# Side-chain swaps in a minibinder against a DUF2147 domain-containing protein

The target was a DUF2147 domain-containing protein from Persicobacter.

Target sequence: MKTFASALFLMFLSLSTFAQQSPFGKWRTVDDETGEEKAIVEIYESEGRMYGKIVEILLDDKSALCEACPGDKKDQPILGMVIIEGMEKKGAEWVNGQILKPENGKLYDGKIWREGDKLMVRGYLGFLYKTQIWHFVN

Starting minibinder sequence: MLKIELEFYPIKGKKLKKGLVRYLVRVRVRDEDDEDDGKYEEFELIIDVPPDKFNEKFKKRFAKKVRKVLEKYLKQ

Structure prediction before any mutation:
């Protein structure tokens, strides 16, 4: 008769890295009404917060200025402008930051999250919101 | 003067409490003084409302809340 002593149970947990798709990288923006491609925005992290900078203009006027922008962004080139500032990570979403729309100089409270090859970029005015869909580039 | 239009679309939703209906609300706003009468801004939100409370009185009160927010934003 075979008798086994108590086995030391070493569970080798294969940690499947359950990686959420990163929102960081380059994203193509489009006009809400026309579907026209407008810009490439680079989403990056600095000091634990999310930022977004326009790194390429896809419209014809590469030298466009933000005439309506507030403060030190007024009349500055749109190319190179930081338009997403200070987003905080909350689970799979980034919140509590500001999104600037250079076309009208308006600031929105932001919420950003990734769904596959789409970046959902939502701006709020109180309880009203408008969601843009940006498309992954690299 | 702002012209504001609301449209309510029932939609399906996750985590919807029993007895509620979820609506996508589209808000279209334009300035009546703007000569480009085809130009508008569009916003949305999602609300969950009991069917027995989703009536014309509710819609009127909701429209007043939307107007207050938009007027606050556009006065800047």
């Amino acid at each position: 008769m075979k008798t086994f002593a108590s086995a030391l149970f070493l569970m080798f947990l294969s940690l499947s890295t359950f990686a959420q798709q990163s929102p960081f990288g380059k994203w193509r923006t489009v006009d809400d009404e026309t579907g026209e491609e407008k810009a490439i925005v680079e989403i990056y992290e600095s000091e634990g917060r999310m930022y977004g900078k326009i790194v390429e203009i896809l419209l014809d006027d590469k030298s466009a200025l933000c005439e309506a922008c507030p403060g030190d962004k007024k009349d500055q080139p749109i190319l190179g402008m930081v338009i997403i500032e200070g987003m905080e990570k909350k689970g799979a979403e980034w919140v509590n930051g500001q999104i600037l729309k250079p076309e009208n100089g308006k600031l929105y409270d932001g919420k950003i999250w990734r769904e596959g090859d789409k970046l959902m970029v939502r701006g709020y005015l109180g309880f009203l919101y408008k969601t843009q869909i940006w498309h992954f580039v690299n | 003067m702002l012209k504001i239009e609301l449209e309510f679309y029932p939609i399906k939703g996750k985590k919807l409490k029993k007895g509620l209906v979820r609506y996508l609300v589209r808000v279209r706003v334009r300035d009546e003084d703007d000569e480009d009468d085809g130009k508008y801004e569009e916003f949305e939100l999602i609300i969950d409302v009991p069917p027995d409370k989703f009536n014309e009185k509710f819609k009127k009160r909701f429209a007043k809340k939307v107007r207050k927010v938009l007027e606050k934003y556009l006065k800047q």

No binding was measured for this work, and every structure and outcome described is a computed prediction.

## 1. V69T

V69T, in the binder's first helix, gave higher predicted affinity than the start and became the working design. Threonine, similar to valine in shape but carrying a hydroxyl, still rested against target F127 and L128. Elsewhere, binder E41 gained a hydrogen bond to target Y108 and binder F62 met target F127, so the benefit may have been indirect.

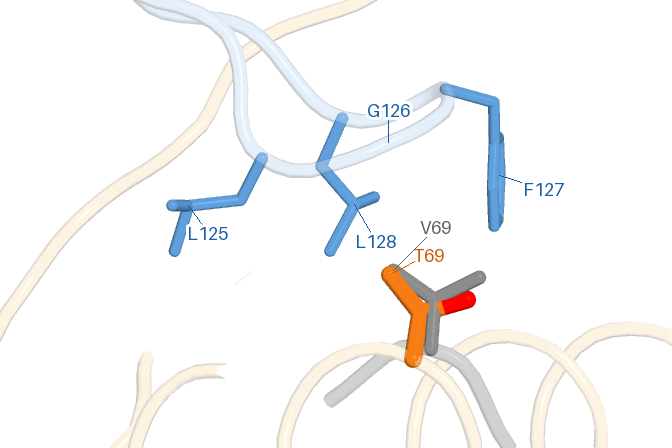
V69T with target L125, G126, F127 and L128, showing the old side chain in gray, the new one in orange and target residues in blue. Here and below, any dashes link polar atoms that lie close in one sampled model; only those that persist from model to model count as bonds in the text.

## 2. E41S/E42W

The E41S/E42W mutant was predicted to bind more weakly than the working design and was dropped. On binder strand 3, W42 replaced a like-charge approach to target E33 with a hydrogen bond and lay against target K130. However, the short S41 lost the hydrogen bond to target Y108, while binder L45 left target Y129 and binder F62 left target F127. These losses apparently outweighed the gains.

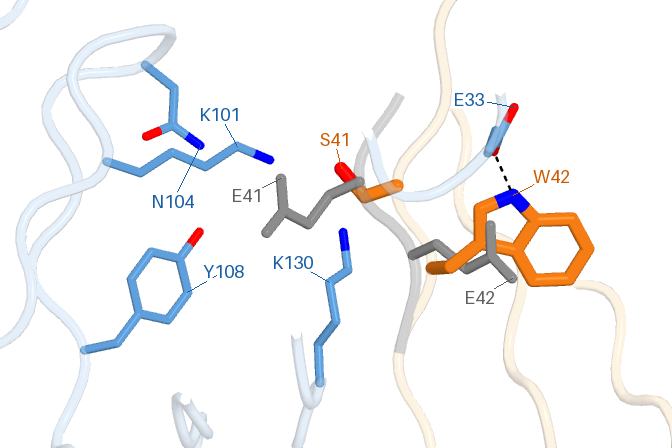
E41S/E42W with target E33, K101, N104, Y108 and K130.

## 3. E44S/L45M

E44S/L45M, also on strand 3, was expected to hurt binding and was not kept. S44 preserved the backbone hydrogen bond with target Y129 and added packing against it, but M45 lost leucine's contact with that tyrosine. Hydrogen bonds from binder Y40 and E41 to target E33 and Y108, respectively, also disappeared. Either swap could have been responsible.

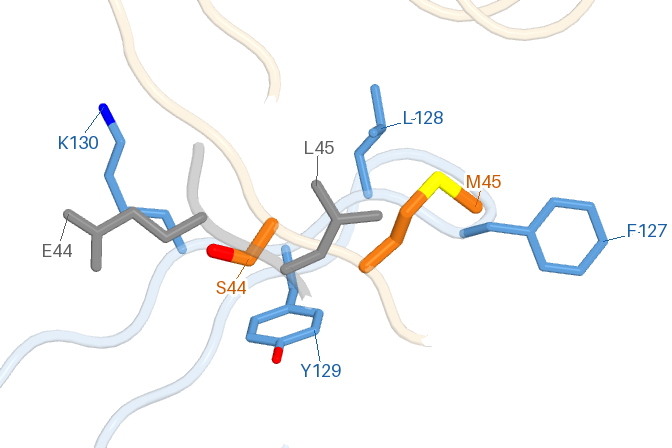
E44S/L45M with target F127, L128, Y129 and K130.

## 4. E44N/V66L

Predicted affinity was far lower for E44N/V66L, which was discarded. N44 retained the backbone pairing with target Y129, but in the helix L66 touched only target L128, whereas valine had also reached F127. Binder F43 lost target Y129, and the hydrogen bonds from binder Y40 and E41 again vanished. The larger leucine may have disturbed the helix's fit, although it was not tested alone.

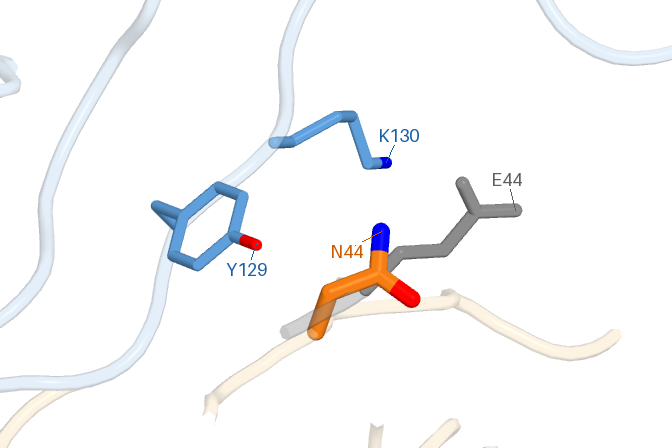
E44N with target Y129 and K130.

## 5. L45A/I46L

L45A/I46L was predicted to bind more tightly, and both swaps joined V69T in the working design. A45 kept only target F127 among leucine's partners, and position 46 exchanged a backbone hydrogen bond to target Y129 for packing. Binder E41 gave up target Y108 for a salt bridge with target K130, and binder F43 moved from target Y129 to that same lysine. Binder E44 gained packing against target Y129, while binder Y40 lost its bond to target E33. A smaller residue at 45 may have let the strand settle differently.

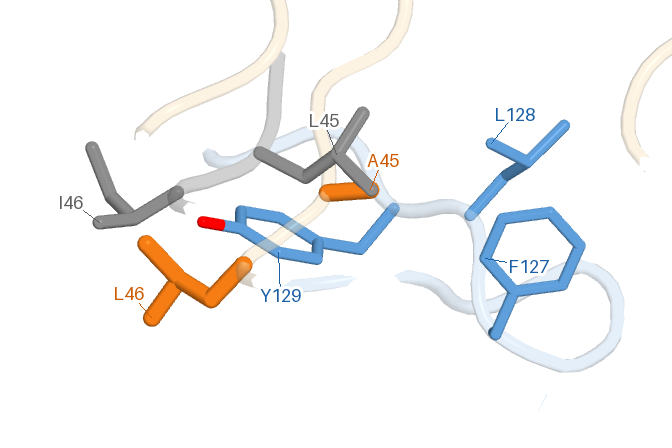
L45A/I46L with target F127, L128 and Y129.

## 6. A45I/L46V

A45I/L46V lowered predicted affinity and was set aside. I45 reached target L128 as well as F127, and binder F43 regained target Y129, but V46 only grazed that tyrosine. The E41 salt bridge was lost, as were the contacts of binder F62 with target F127 and binder T69 with target L128. Added bulk on the strand may have come at the expense of helix packing.

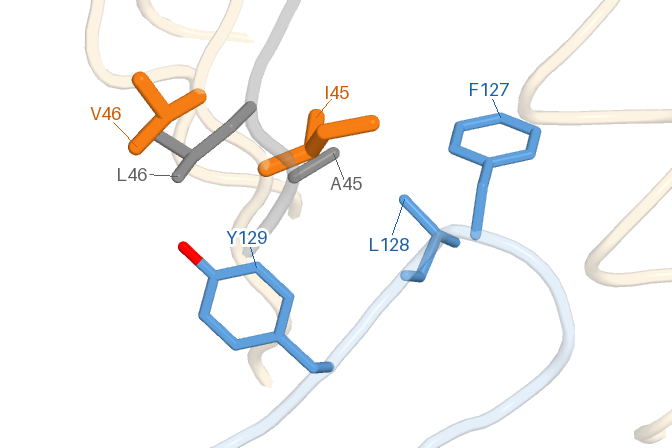
A45I/L46V with target F127, L128 and Y129.

## 7. L46M/L70T

Predicted affinity was essentially unchanged by L46M/L70T, so the working design stood. The binder's leucines had packed against target Y129 and L128, respectively, and their replacements made only glancing contact. Neither leucine therefore seemed essential.

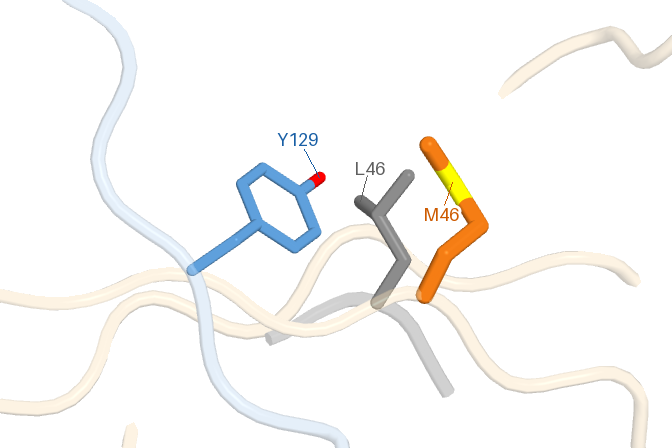
L46M beside target Y129.

## 8. L24Q/Q76E

L24Q/Q76E was expected neither to help nor to hurt, and was not adopted. On binder strand 2, Q24 lost a marginal contact with target Y129. The binder's terminal E76 gained a hydrogen bond to target K106, but this backbone interaction brought no evident advantage.

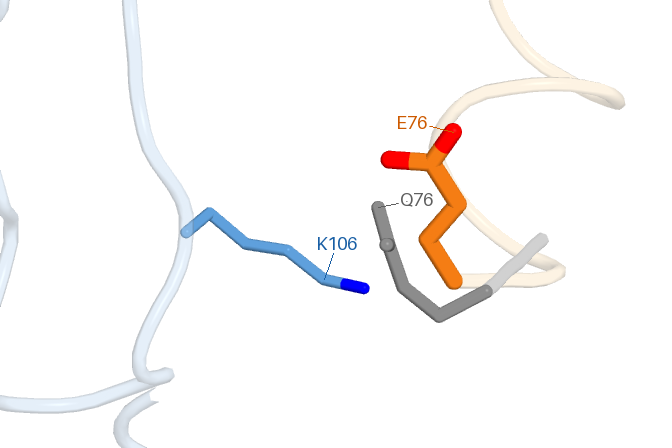
Q76E beside target K106.

## 9. K65R/L74F

The helix swaps K65R/L74F were expected to help, and both entered the working design. R65 lay against target F127 as lysine had, while F74 lost leucine's faint contact with target L125. Binder T69 shifted from target F127 to L125, and binder Y73 gained a backbone hydrogen bond to target K106. This suggested an adjustment of the helix, which could not be assigned to either swap alone.

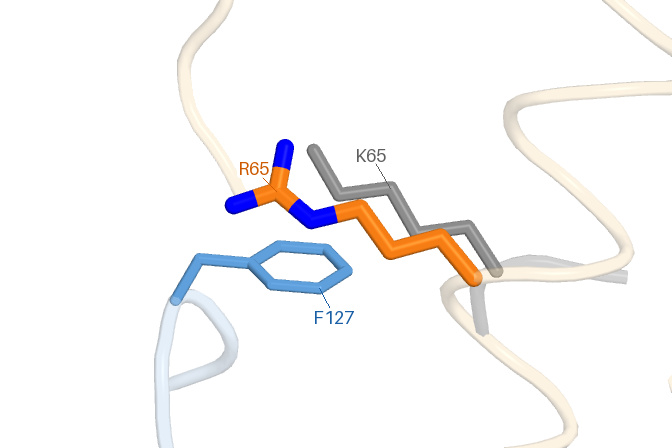
K65R beside target F127.

## 10. E44D/R65T

The E44D/R65T mutant was predicted to bind about as tightly as the new working design and was not retained. D44 preserved both backbone pairing and packing with target Y129, and T65 still met target F127. Shorter side chains apparently sufficed for these contacts.

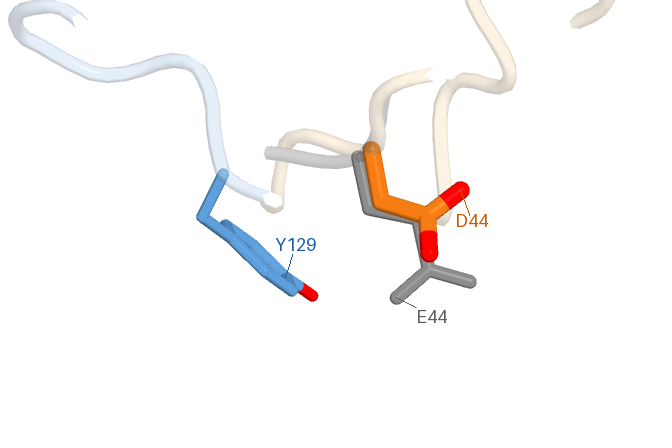
E44D beside target Y129.

## 11. E41Y/T69W

With E41Y/T69W, the binder was predicted to bind far more weakly, and the pair was rejected. Uncharged Y41 could not maintain the salt bridge to target K130, and binder F43 also lost that lysine. W69 covered target L125, G126 and F127 but gave up L128. Both lost charge pairing and excess bulk in the helix were plausible causes.

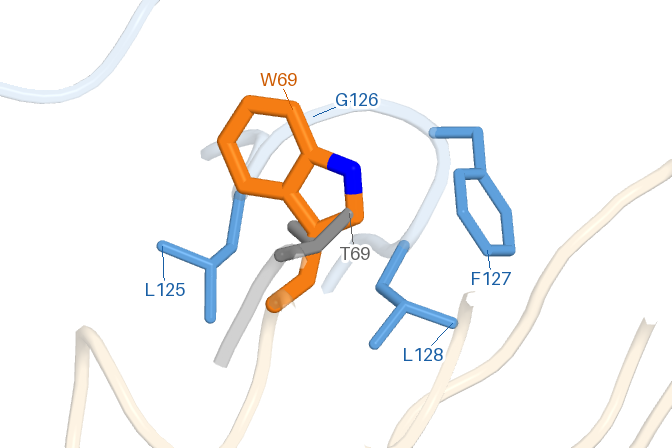
T69W with target L125, G126, F127 and L128.

## 12. Y40E/L46E

Y40E/L46E left predicted affinity about level and was not carried forward. Binder loop position 40 only skimmed target E33 before and after, and the same was now true of position 46 and target Y129. Such loose contact probably explained why negative charges were tolerated.

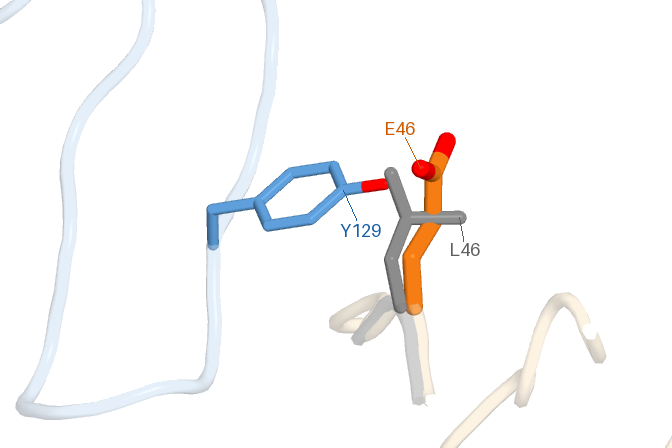
L46E beside target Y129.

## 13. E41Y/Q76A

Predicted affinity was lower for E41Y/Q76A, leaving the working design in place. Again, target K130 lost its salt bridge and its contact with binder F43. A76 also lacked the backbone hydrogen bond that Q76 had made to target K106. The repeated decline pointed to a role for E41, and the steeper fall in mutant 11 suggested an additional cost from W69.

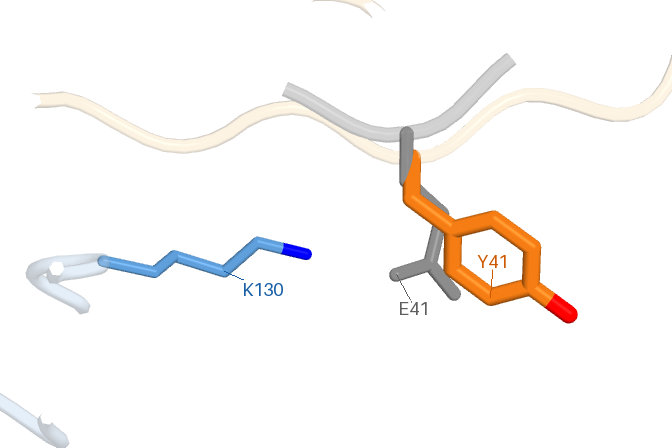
E41Y beside target K130.

## 14. K12P/R65K

K12P/R65K made no appreciable difference to predicted affinity and was not kept. Binder loop position 12 had no persistent target contact in either form. K65 stayed against target F127, and binder E41 added packing against target K130. The tolerated return to lysine hinted that arginine was not needed for the gain in mutant 9.

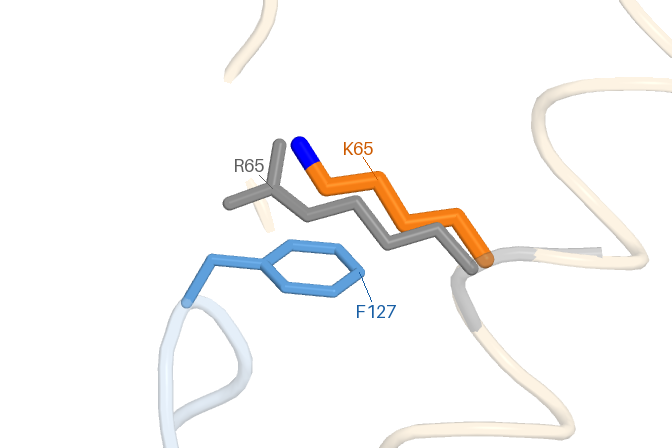
R65K beside target F127.

## 15. L24H

L24H was expected to be neutral for binding, and the working design kept leucine. Both side chains merely brushed target Y129, consistent with a peripheral position that could accept a more polar residue.

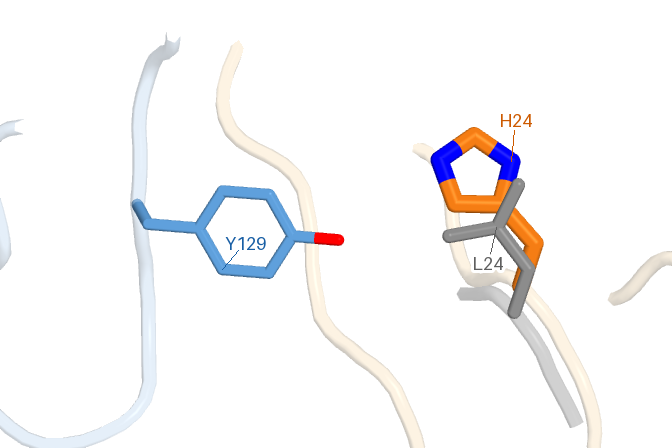
L24H beside target Y129.

## 16. E42I

The E42I mutant had much the same predicted affinity and was not adopted. Glutamate and isoleucine alike scarcely reached target K130. Unlike its neighbor E41, binder E42 seemed to contribute little through its charge.

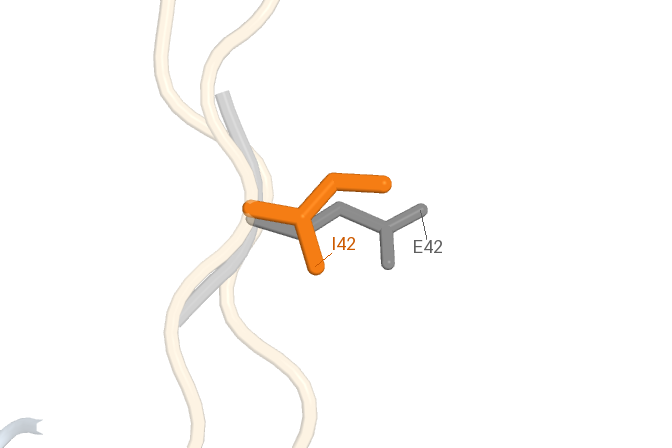
E42I, with no target residue near enough to be drawn.

## 17. V27H/F62L

V27H/F62L was expected to hurt binding greatly and was discarded. On strand 2, H27 pressed against target L128, which valine had hardly touched. L62 kept contact with target F127, and binder I47 gained it, so the contacts did not explain the decline. Placing polar histidine against a hydrophobic surface, or removing the aromatic ring at 62, may have been costly.

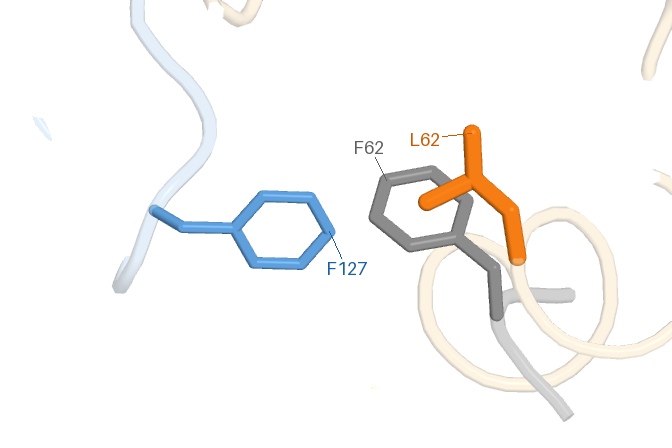
F62L beside target F127.

## Final design and target preferences

The best design was mutant 9, carrying L45A/I46L/K65R/V69T/L74F. Its predicted affinity was far higher than that of the start, and its interface was modelled with confidence.

Final sequence: MLKIELEFYPIKGKKLKKGLVRYLVRVRVRDEDDEDDGKYEEFEALIDVPPDKFNEKFKKRFAKRVRKTLEKYFKQ

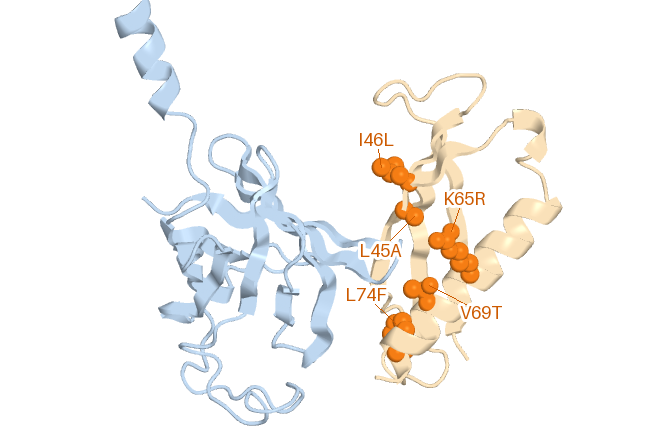
The final complex, with the target in pale blue, the binder in pale orange and side chains that differ from the start as orange spheres.

The predictions favored a binder that paired a strand with target Y129 and covered the hydrophobic target residues L125, F127 and L128 with a helix. On the strand, they favored acidic E41 opposite target K130, aromatic F43 against target L128 and K130, and small A45, which arrived together with L46. Position 44 paired through its backbone and accepted glutamate or aspartate.

On the helix, the favored arrangement combined hydrophobic F62, V66 and L70 with compact T69. Binder Y73, which like F43 was never varied, hydrogen-bonded to target N104, K106 and Y108 and lay against target L125. Binder positions 24, 40, 65 and 70 tolerated quite different side chains, as did 42 and 46 in some mutants.

The predictions disfavored removing the charge at 41, enlarging A45, V66 or T69, and combining histidine at 27 with leucine at 62. Each of these warnings came from paired swaps, so the share of any single residue remained an inference.